# Refining a minibinder against a Chloroflexota cupin

The target was a cupin, a member of a family of β-barrel proteins, from an unclassified Chloroflexota bacterium. The sequence used may represent just one domain.

Target sequence: MSRPELEARLRSEGLDAGAWSNGPGDRYAAHLHGYDKVLVCTAGSIRFGLPEHGGSAVLAVGDRLDLPAGTTHDAVVGPAGVTCLEADLPAGRLAELCRRVAGEW

The 73-residue binder started as: DAELRFQKELARRYAAFARERGLEPAGLGYSRKRRLRRRPGKRFRREMLRRYRSPEERRLIDEFYYRSFFSPV

Modelled complex:
């Protein structure tokens, strides 16, 4: 699924996402936010570590992560870099921490 | 553990801060890189630094601020 199609899918949910990119192997130490976040990978890959939830979530192209406020996460960018769409929401808008596979959302 | 609990408290306080001041988007997705969120983030940081005075608390406030408004992910 292309980036414009993924943007359109997010817009149909009322999400006006912006994009960011990071280089291969970039690492982000564990942290959390006071807002909800929706992330969609549009190029490359990224692994989110979720230490309070017993694992990790790898996003490949088209995969989505719903990340509620207060969820501890770290990240490692995949070997080909990553581009993600991100939309931030008021805390409490996402029902749960959830990885959604491409085509299933 | 203690650091995690404090950061979760900061997250809860930020959510309340934003709601009380009408800084939450109404039913819209909202890019974390937008300049308007950075300015409210500075106000939040100032309020937390007035409330929490220890060097460790101040370090964690600055980390929360940076990760919330300036860092991807």
């Amino acid at each position: 699924m292309s980036r414009p199609e993924l943007e359109a899918r997010l817009r149909s949910e009322g999400l006006d996402a912006g994009a960011w990119s990071n280089g291969p192997g970039d690492r982000y130490a564990a942290h959390l936010h006071g807002y909800d976040k929706v992330l969609v990978c549009t190029a490359g890959s990224i692994r989110f570590g979720l230490p309070e939830h017993g694992g990790s979530a790898v996003l490949a192209v088209g995969d989505r992560l719903d990340l509620p406020a207060g969820t501890t996460h770290d990240a490692v960018v995949g070997p080909a870099g990553v581009t993600c769409l991100e939309a931030d929401l008021p805390a409490g808008r996402l029902a749960e921490l959830c990885r959604r596979v491409a085509g299933e959302w | 553990d203690a650091e995690l609990r404090f950061q979760k408290e900061l997250a809860r306080r930020y959510a309340a801060f934003a709601r009380e001041r009408g800084l939450e988007p109404a039913g819209l997705g909202y890019s974390r890189k937008r300049r308007l969120r950075r300015r409210p983030g500075k106000r939040f940081r100032r309020e937390m630094l007035r409330r929490y005075r220890s060097p460790e608390e101040r370090r964690l406030i600055d980390e929360f601020y940076y990760r919330s408004f300036f860092s991807p992910v």

The target site combined strands bearing aromatic residues (Trp20, Tyr28, Phe48) and acidic ones (Glu86, Asp88) with several loops, including those around Leu32 and Pro90. All structures and binding outcomes here were computed by a model, and none was measured in an experiment.

At the start, the binder's terminal Val73 nestled among those aromatics, helices 1 and 3 met the Leu32 loop, and helix 2 reached Asp88. Each step mutated the best design so far, called the parent, and was judged against it.

Step 1. Ala15Arg in helix 1 and Phe64Met in helix 3 made predicted binding far weaker, and the parent stayed. Binder Ala15 had grazed target Gly34 and Ala91, while Phe64 had rested on target Leu32 and His33. The variant could not be placed reliably on the target. Crowding by the long arginine or loss of the aromatic ring could have been responsible.

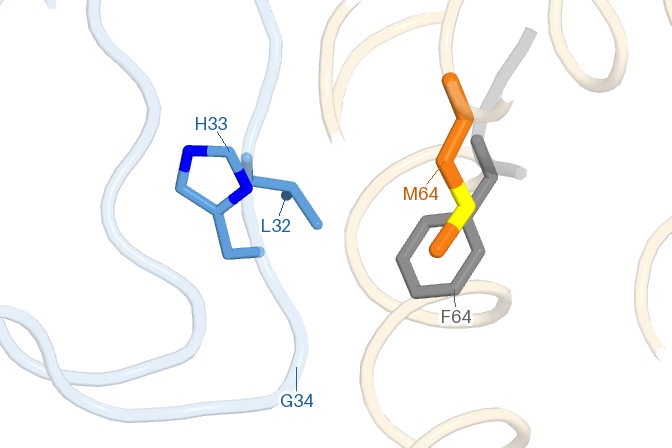
Phe64Met, with the old side chain in gray, the new one in orange, and target Leu32, His33 and Gly34 in blue. In every panel, a dashed line is a polar contact in that particular model; the text follows the consensus of the predictions, so the two can differ.

Step 2. With Pro25Ser in the loop after helix 1 and Pro40Ile in helix 2, predicted affinity rose, and this design became the parent. Ser25 gave up the proline's contact with target Pro90, and position 40 had no lasting target contact before or after. Elsewhere, binder Tyr30 gained contacts with target Asp16 and Ala17, and Arg37 with target Tyr35, while some others disappeared. Proline restricts the backbone, so either replacement may have let helix 2 settle differently.

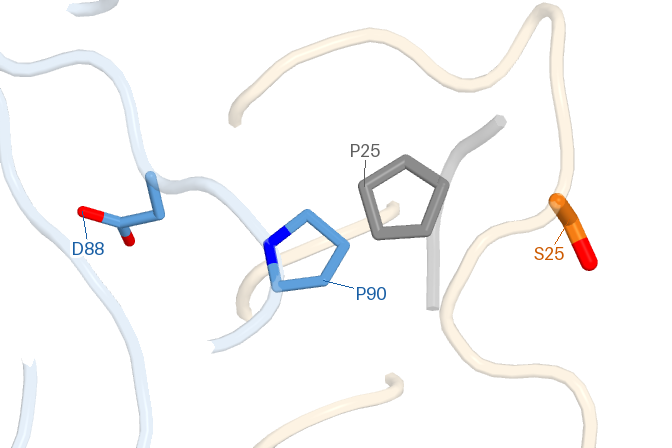
Pro25Ser, shown with target Asp88 and Pro90.

Step 3. Ala11Tyr in helix 1 was far inferior by the score and was discarded. The alanine had lightly touched target Leu32, His33 and Gly34, whereas the tyrosine variant had no dependable bound arrangement. The helix probably ran too close to this loop to admit a large ring.

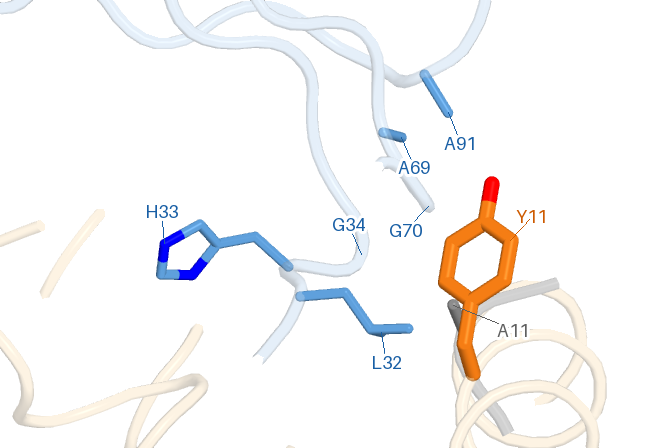
Ala11Tyr, shown with target Leu32, His33, Gly34 and Gly70.

Step 4. Tyr30His in helix 2 left predicted affinity about the same, so the parent was retained. Histidine preserved the backbone hydrogen bond to target Asp16 and the packing against Ala17, Gly18 and Glu86. It also leaned on Asp16 and formed a hydrogen bond to the Glu86 backbone. Either ring seemed able to cover this surface.

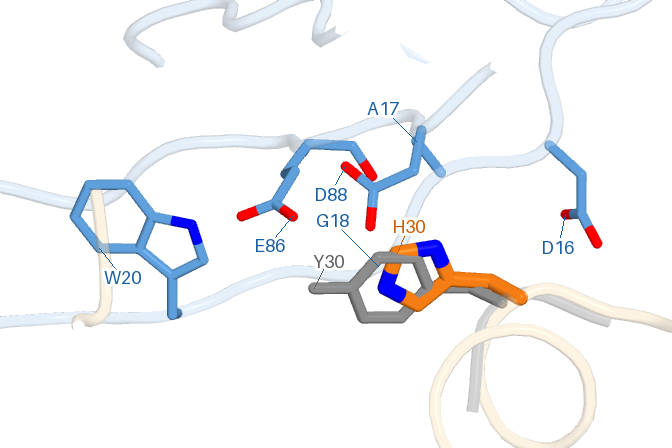
Tyr30His, shown with target Asp16, Ala17, Gly18 and Glu86.

Step 5. Arg37Tyr in helix 2 was about level with the parent by the score and was not kept. Like the arginine, tyrosine lay against target Tyr35 and Asp88, and it added packing with Leu89 and a hydrogen bond to that residue's backbone. Other hydrogen bonds appeared too, but binder Arg34 came close to target Lys37, and repulsion between these positive charges may have offset the gains.

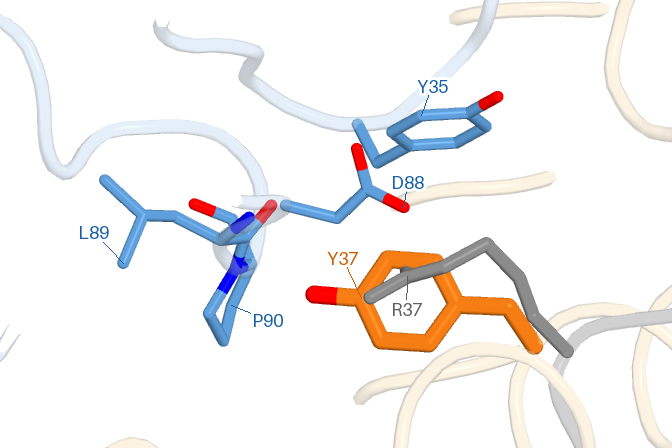
Arg37Tyr, shown with target Tyr35, Asp88, Leu89 and Pro90.

Step 6. Lys8Arg in helix 1 and Phe64Tyr in helix 3 gave weaker predicted binding, and both were dropped. Arg8 kept the salt bridge to target Glu52 and added a hydrogen bond to the Gly70 backbone. Tyr64 stayed on target Leu32 and bonded to the Gly34 backbone, while binder Phe69 lost its contact with target Tyr35. Polar groups must shed water to pair up, so the new bonds may have gained little, though neither mutation could be singled out.

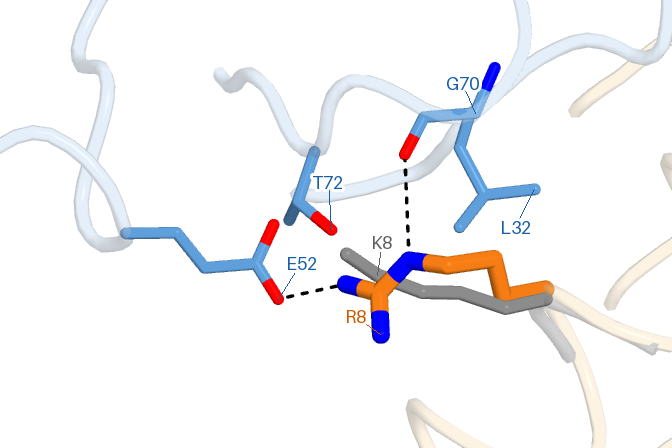
Lys8Arg, shown with target Leu32, Glu52, Gly70 and Thr72.

Step 7. Arg37Met in helix 2 was superior by the score and was carried forward. Methionine maintained the packing against target Tyr35 and Asp88. Binder Lys8 and Lys33 gained hydrogen bonds to the target backbone at Gly70 and Asp88, and Leu23 met target Pro90, although binder Tyr30 and Arg67 each lost a hydrogen bond. A flexible, uncharged side chain may have fitted here more easily than charged arginine or the rigid tyrosine of step 5.

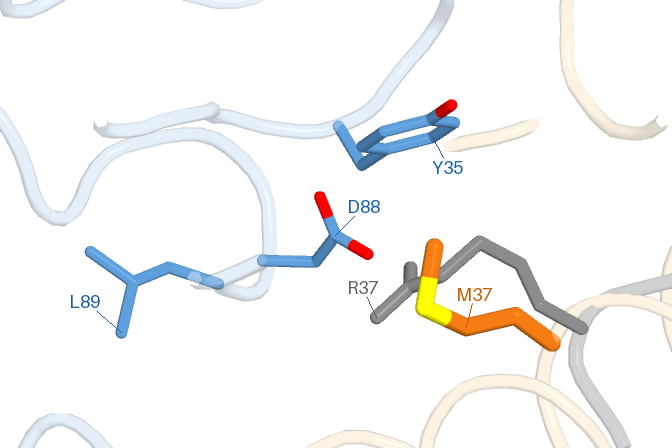
Arg37Met, shown with target Tyr35, Asp88 and Leu89.

Step 8. After Leu28Arg, in the loop before helix 2, predicted affinity was essentially unchanged, and the parent stood. Leucine had only brushed target Asp16, whereas arginine lay against it and formed a salt bridge. Binder Gly29 also bonded to Asp16 through its backbone. The cost of immobilizing a long side chain on a loop may have cancelled the attraction.

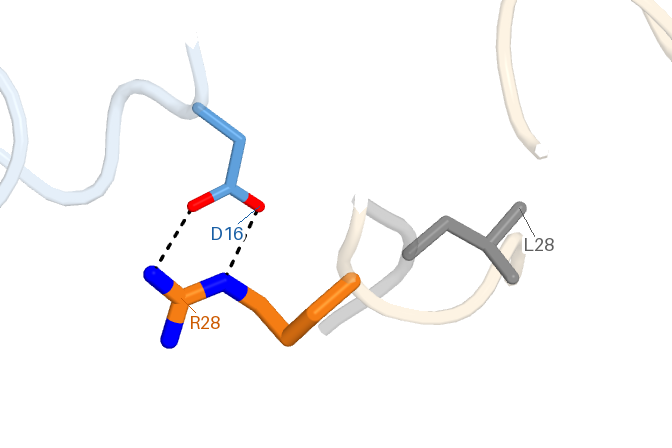
Leu28Arg, shown with target Asp16.

Step 9. Leu4His in helix 1 and Glu24Gln in the following loop made no real difference to predicted binding, and neither was adopted. Where leucine had hardly reached the target, His4 formed hydrogen bonds to target Glu52 and Thr72. Gln24 remained against target Pro90 and added a backbone hydrogen bond to Arg93. These polar contacts may simply have replaced similar ones with water.

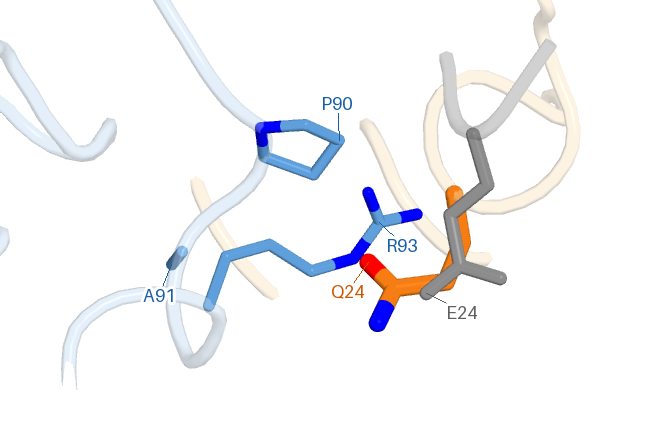
Glu24Gln, shown with target Pro90, Ala91 and Arg93.

Step 10. Ala11Tyr was tried again, now on the parent carrying Met37, and predicted affinity fell steeply. The alanine had been skimming target Leu32, His33, Gly34 and Gly70, and with tyrosine the model again found no convincing placement. The change in helix 2 had apparently made no extra room beside helix 1, and alanine stayed.

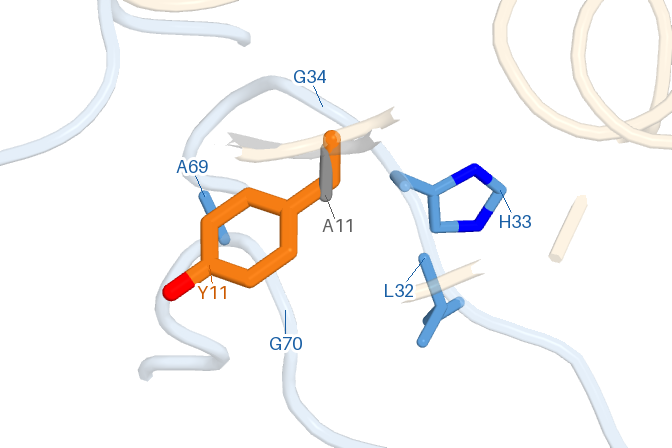
Ala11Tyr, shown with target Leu32, His33, Gly34, Ala69 and Gly70.

Step 11. Lys8Phe in helix 1, paired with Leu23Ala in the following loop, was inferior by the score and was set aside. Phe8 lay against target Leu32 and Gly70 but could supply neither lysine's salt bridge to Glu52 nor its hydrogen bond to the Gly70 backbone. The shorter Ala23 retained little of leucine's contact with target Pro90. Either loss could have accounted for the result.

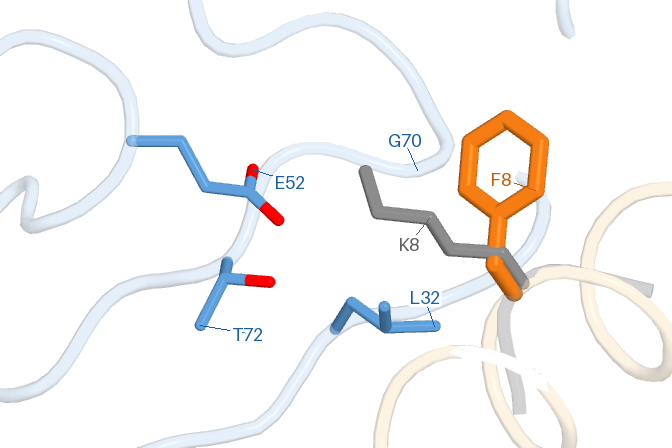
Lys8Phe, shown with target Leu32, Glu52, Gly70 and Thr72.

Step 12. With Ala11Met and Tyr14His, both in helix 1, predicted binding was much weaker, and the pair was rejected. In the parent, Ala11 sat by the target's Leu32 loop and Tyr14 covered target Gly34, but the variant's position was too uncertain to assign contacts. The result fitted the idea that position 11 had little room even for a flexible side chain, although Tyr14His may also have contributed.

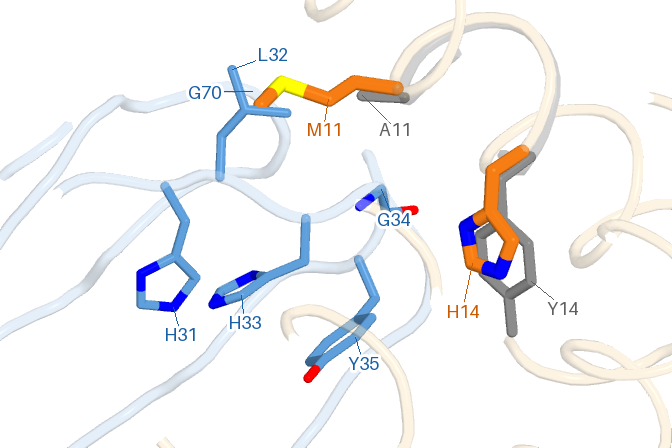
Ala11Met and Tyr14His, with the variant overlaid on the parent's pose beside target His31 through Tyr35 and Gly70.

Step 13. When Leu28His in the loop was combined with Arg34Tyr in helix 2, predicted affinity fell, leaving the parent in place. Arg34 had formed salt bridges to target Glu86 and Asp88 and a hydrogen bond to Tyr35, whereas Tyr34 scarcely reached Asp88. Position 28 traded faint contact with target Asp16 for faint contact around Leu89. Losing the positive charge beside two acids seemed the likelier cause, though it was not tested alone.

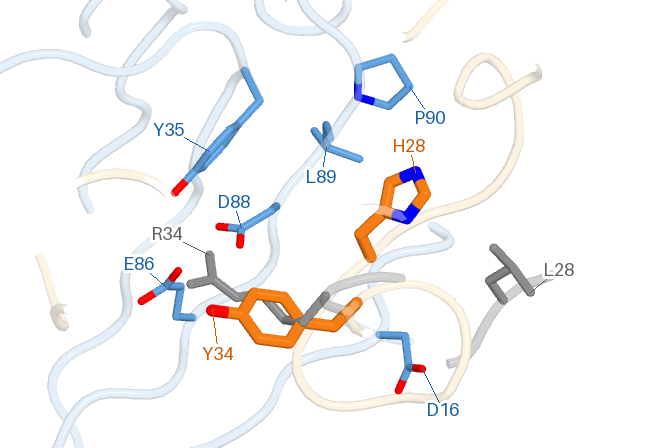
Arg34Tyr and Leu28His, shown with target Asp16, Tyr35, Glu86, Asp88, Leu89 and Pro90.

Step 14. Tyr30His, repeated on the Met37 parent, was roughly equal by the score and was not taken up. Both rings covered target Ala17, Gly18 and Glu86, and histidine again added a hydrogen bond to the Glu86 backbone. As in step 4, the shared packing appeared to matter more than the extra bond.

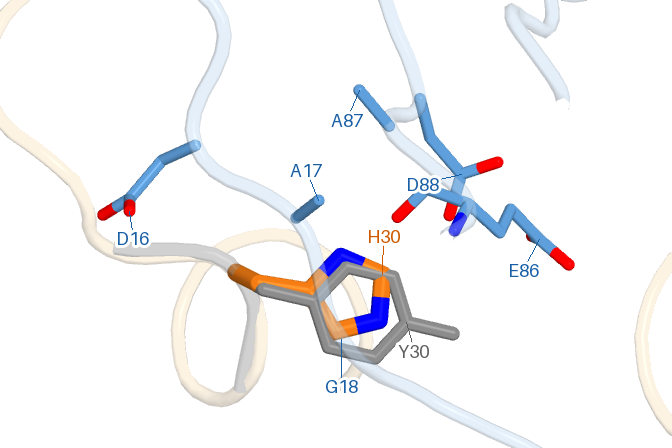
Tyr30His, shown with target Ala17, Gly18, Glu86 and their neighbors.

Step 15. Gly29Phe, just before helix 2, led to weaker predicted binding, so glycine remained. Neither residue did more than graze target Asp16, but elsewhere binder Leu23 lost contact with target Pro90, and binder Arg34 and Phe69 lost their interactions with target Tyr35. Glycine allows backbone angles that other residues disfavor, and the loop may have needed that freedom to position the helices.

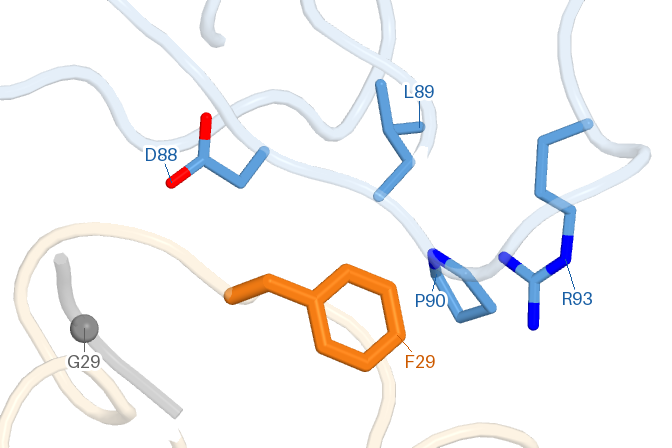
Gly29Phe, with the parent overlaid on the variant's pose beside target Asp88, Leu89, Pro90 and Arg93.

Step 16. With Lys33Leu in helix 2 and Arg67Asn in helix 3, predicted affinity held about steady, and the parent was kept. Leu33 replaced a hydrogen bond to the target's Asp88 backbone with packing against that residue, while Asn67 rested on target His31 as arginine had. Binder Glu24 exchanged its contact with target Pro90 for a salt bridge to Arg93. Neither lost charge seemed essential, though opposing effects could have balanced out.

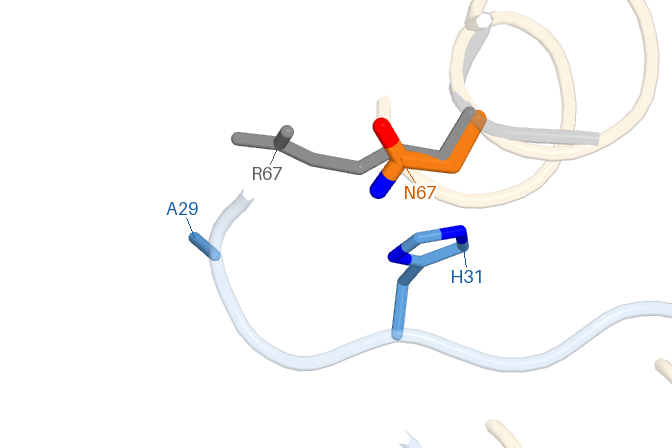
Arg67Asn, shown with target Ala29 and His31.

Step 17. Ala15Gln in helix 1 with Arg34Phe in helix 2 was far inferior by the score and was discarded. Gln15 made fuller contact with target Gly34 and Ala91 than alanine had. Phe34 lay against target Asp88 but gave up both salt bridges and the hydrogen bond to Tyr35. As in step 13, an aromatic ring looked a poor partner for the acidic patch, though added bulk at position 15 may also have hurt.

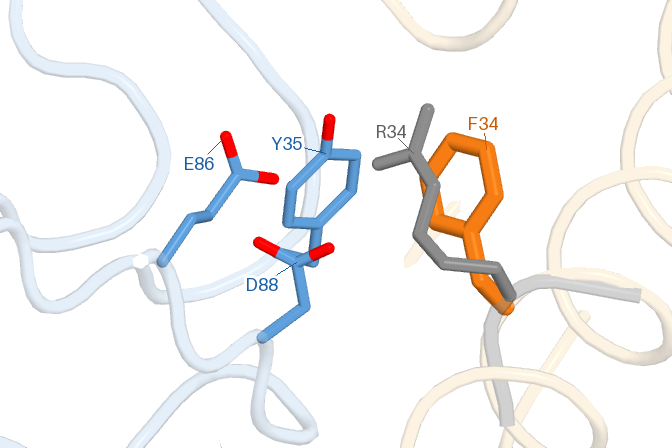
Arg34Phe, shown with target Tyr35, Glu86 and Asp88.

Step 18. The loop mutation Glu24Gln, this time alone, left predicted binding much as it was and was not retained. Glutamine kept the contact with target Pro90 and added a backbone hydrogen bond to Arg93, as in step 9. The negative charge here appeared dispensable.

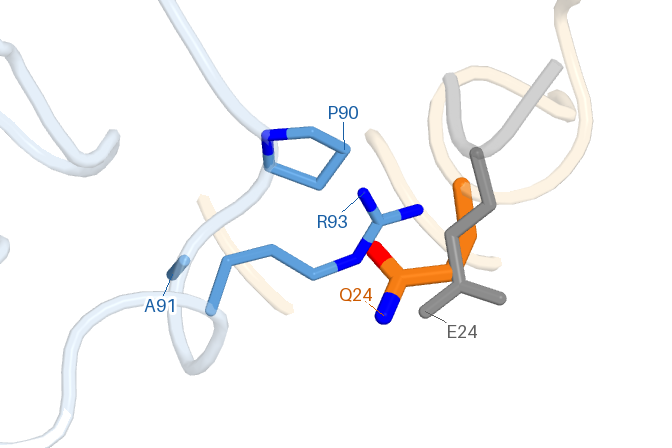
Glu24Gln, shown with target Pro90, Ala91 and Arg93.

The best design was the one from step 7, carrying Pro25Ser, Arg37Met and Pro40Ile. It was far superior to the start by the score, and its interface was predicted with confidence.

Final sequence: DAELRFQKELARRYAAFARERGLESAGLGYSRKRRLMRRIGKRFRREMLRRYRSPEERRLIDEFYYRSFFSPV

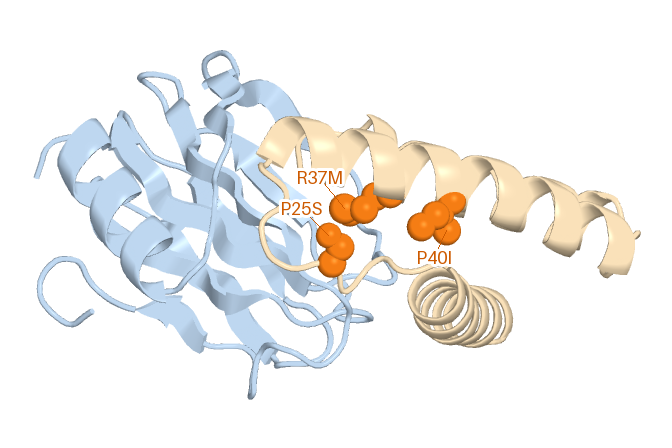
The whole final complex, with the target in pale blue, the binder in pale orange and the side chains that differ from the start as orange spheres.

The predictions favored a binder that matched each part of the site. At its tail, the hydrophobic Val73 sat among target Trp20, Tyr28, Phe48 and Ala75, with Pro72 on target Asn22 and Tyr28, although neither was varied. Binder aromatics Tyr14, Phe64 and Phe69 covered the target loop from Leu32 to Tyr35, and binder Leu23 lay against target Pro90. Positive side chains met the target's acids, with Lys8 at Glu52 and Arg34 at Glu86 and Asp88. Along helix 2, methionine was preferred to arginine or tyrosine at position 37, and either tyrosine or histidine served at 30. Serine at 25 and isoleucine at 40 were favored as a pair over the prolines.

The predictions argued most directly against bulky replacements for binder Ala11 and Gly29. Paired mutations suggested, less firmly, avoiding larger residues at 15, aromatic rings at 8 or 34, and replacement of Phe64. Extra polar contacts at 4, 24, 28 and 30 brought no clear predicted gain. Overall, the modelled target favored small residues at close approaches and turns, positive charge facing its acidic patch, and a flexible nonpolar side chain against its Tyr35.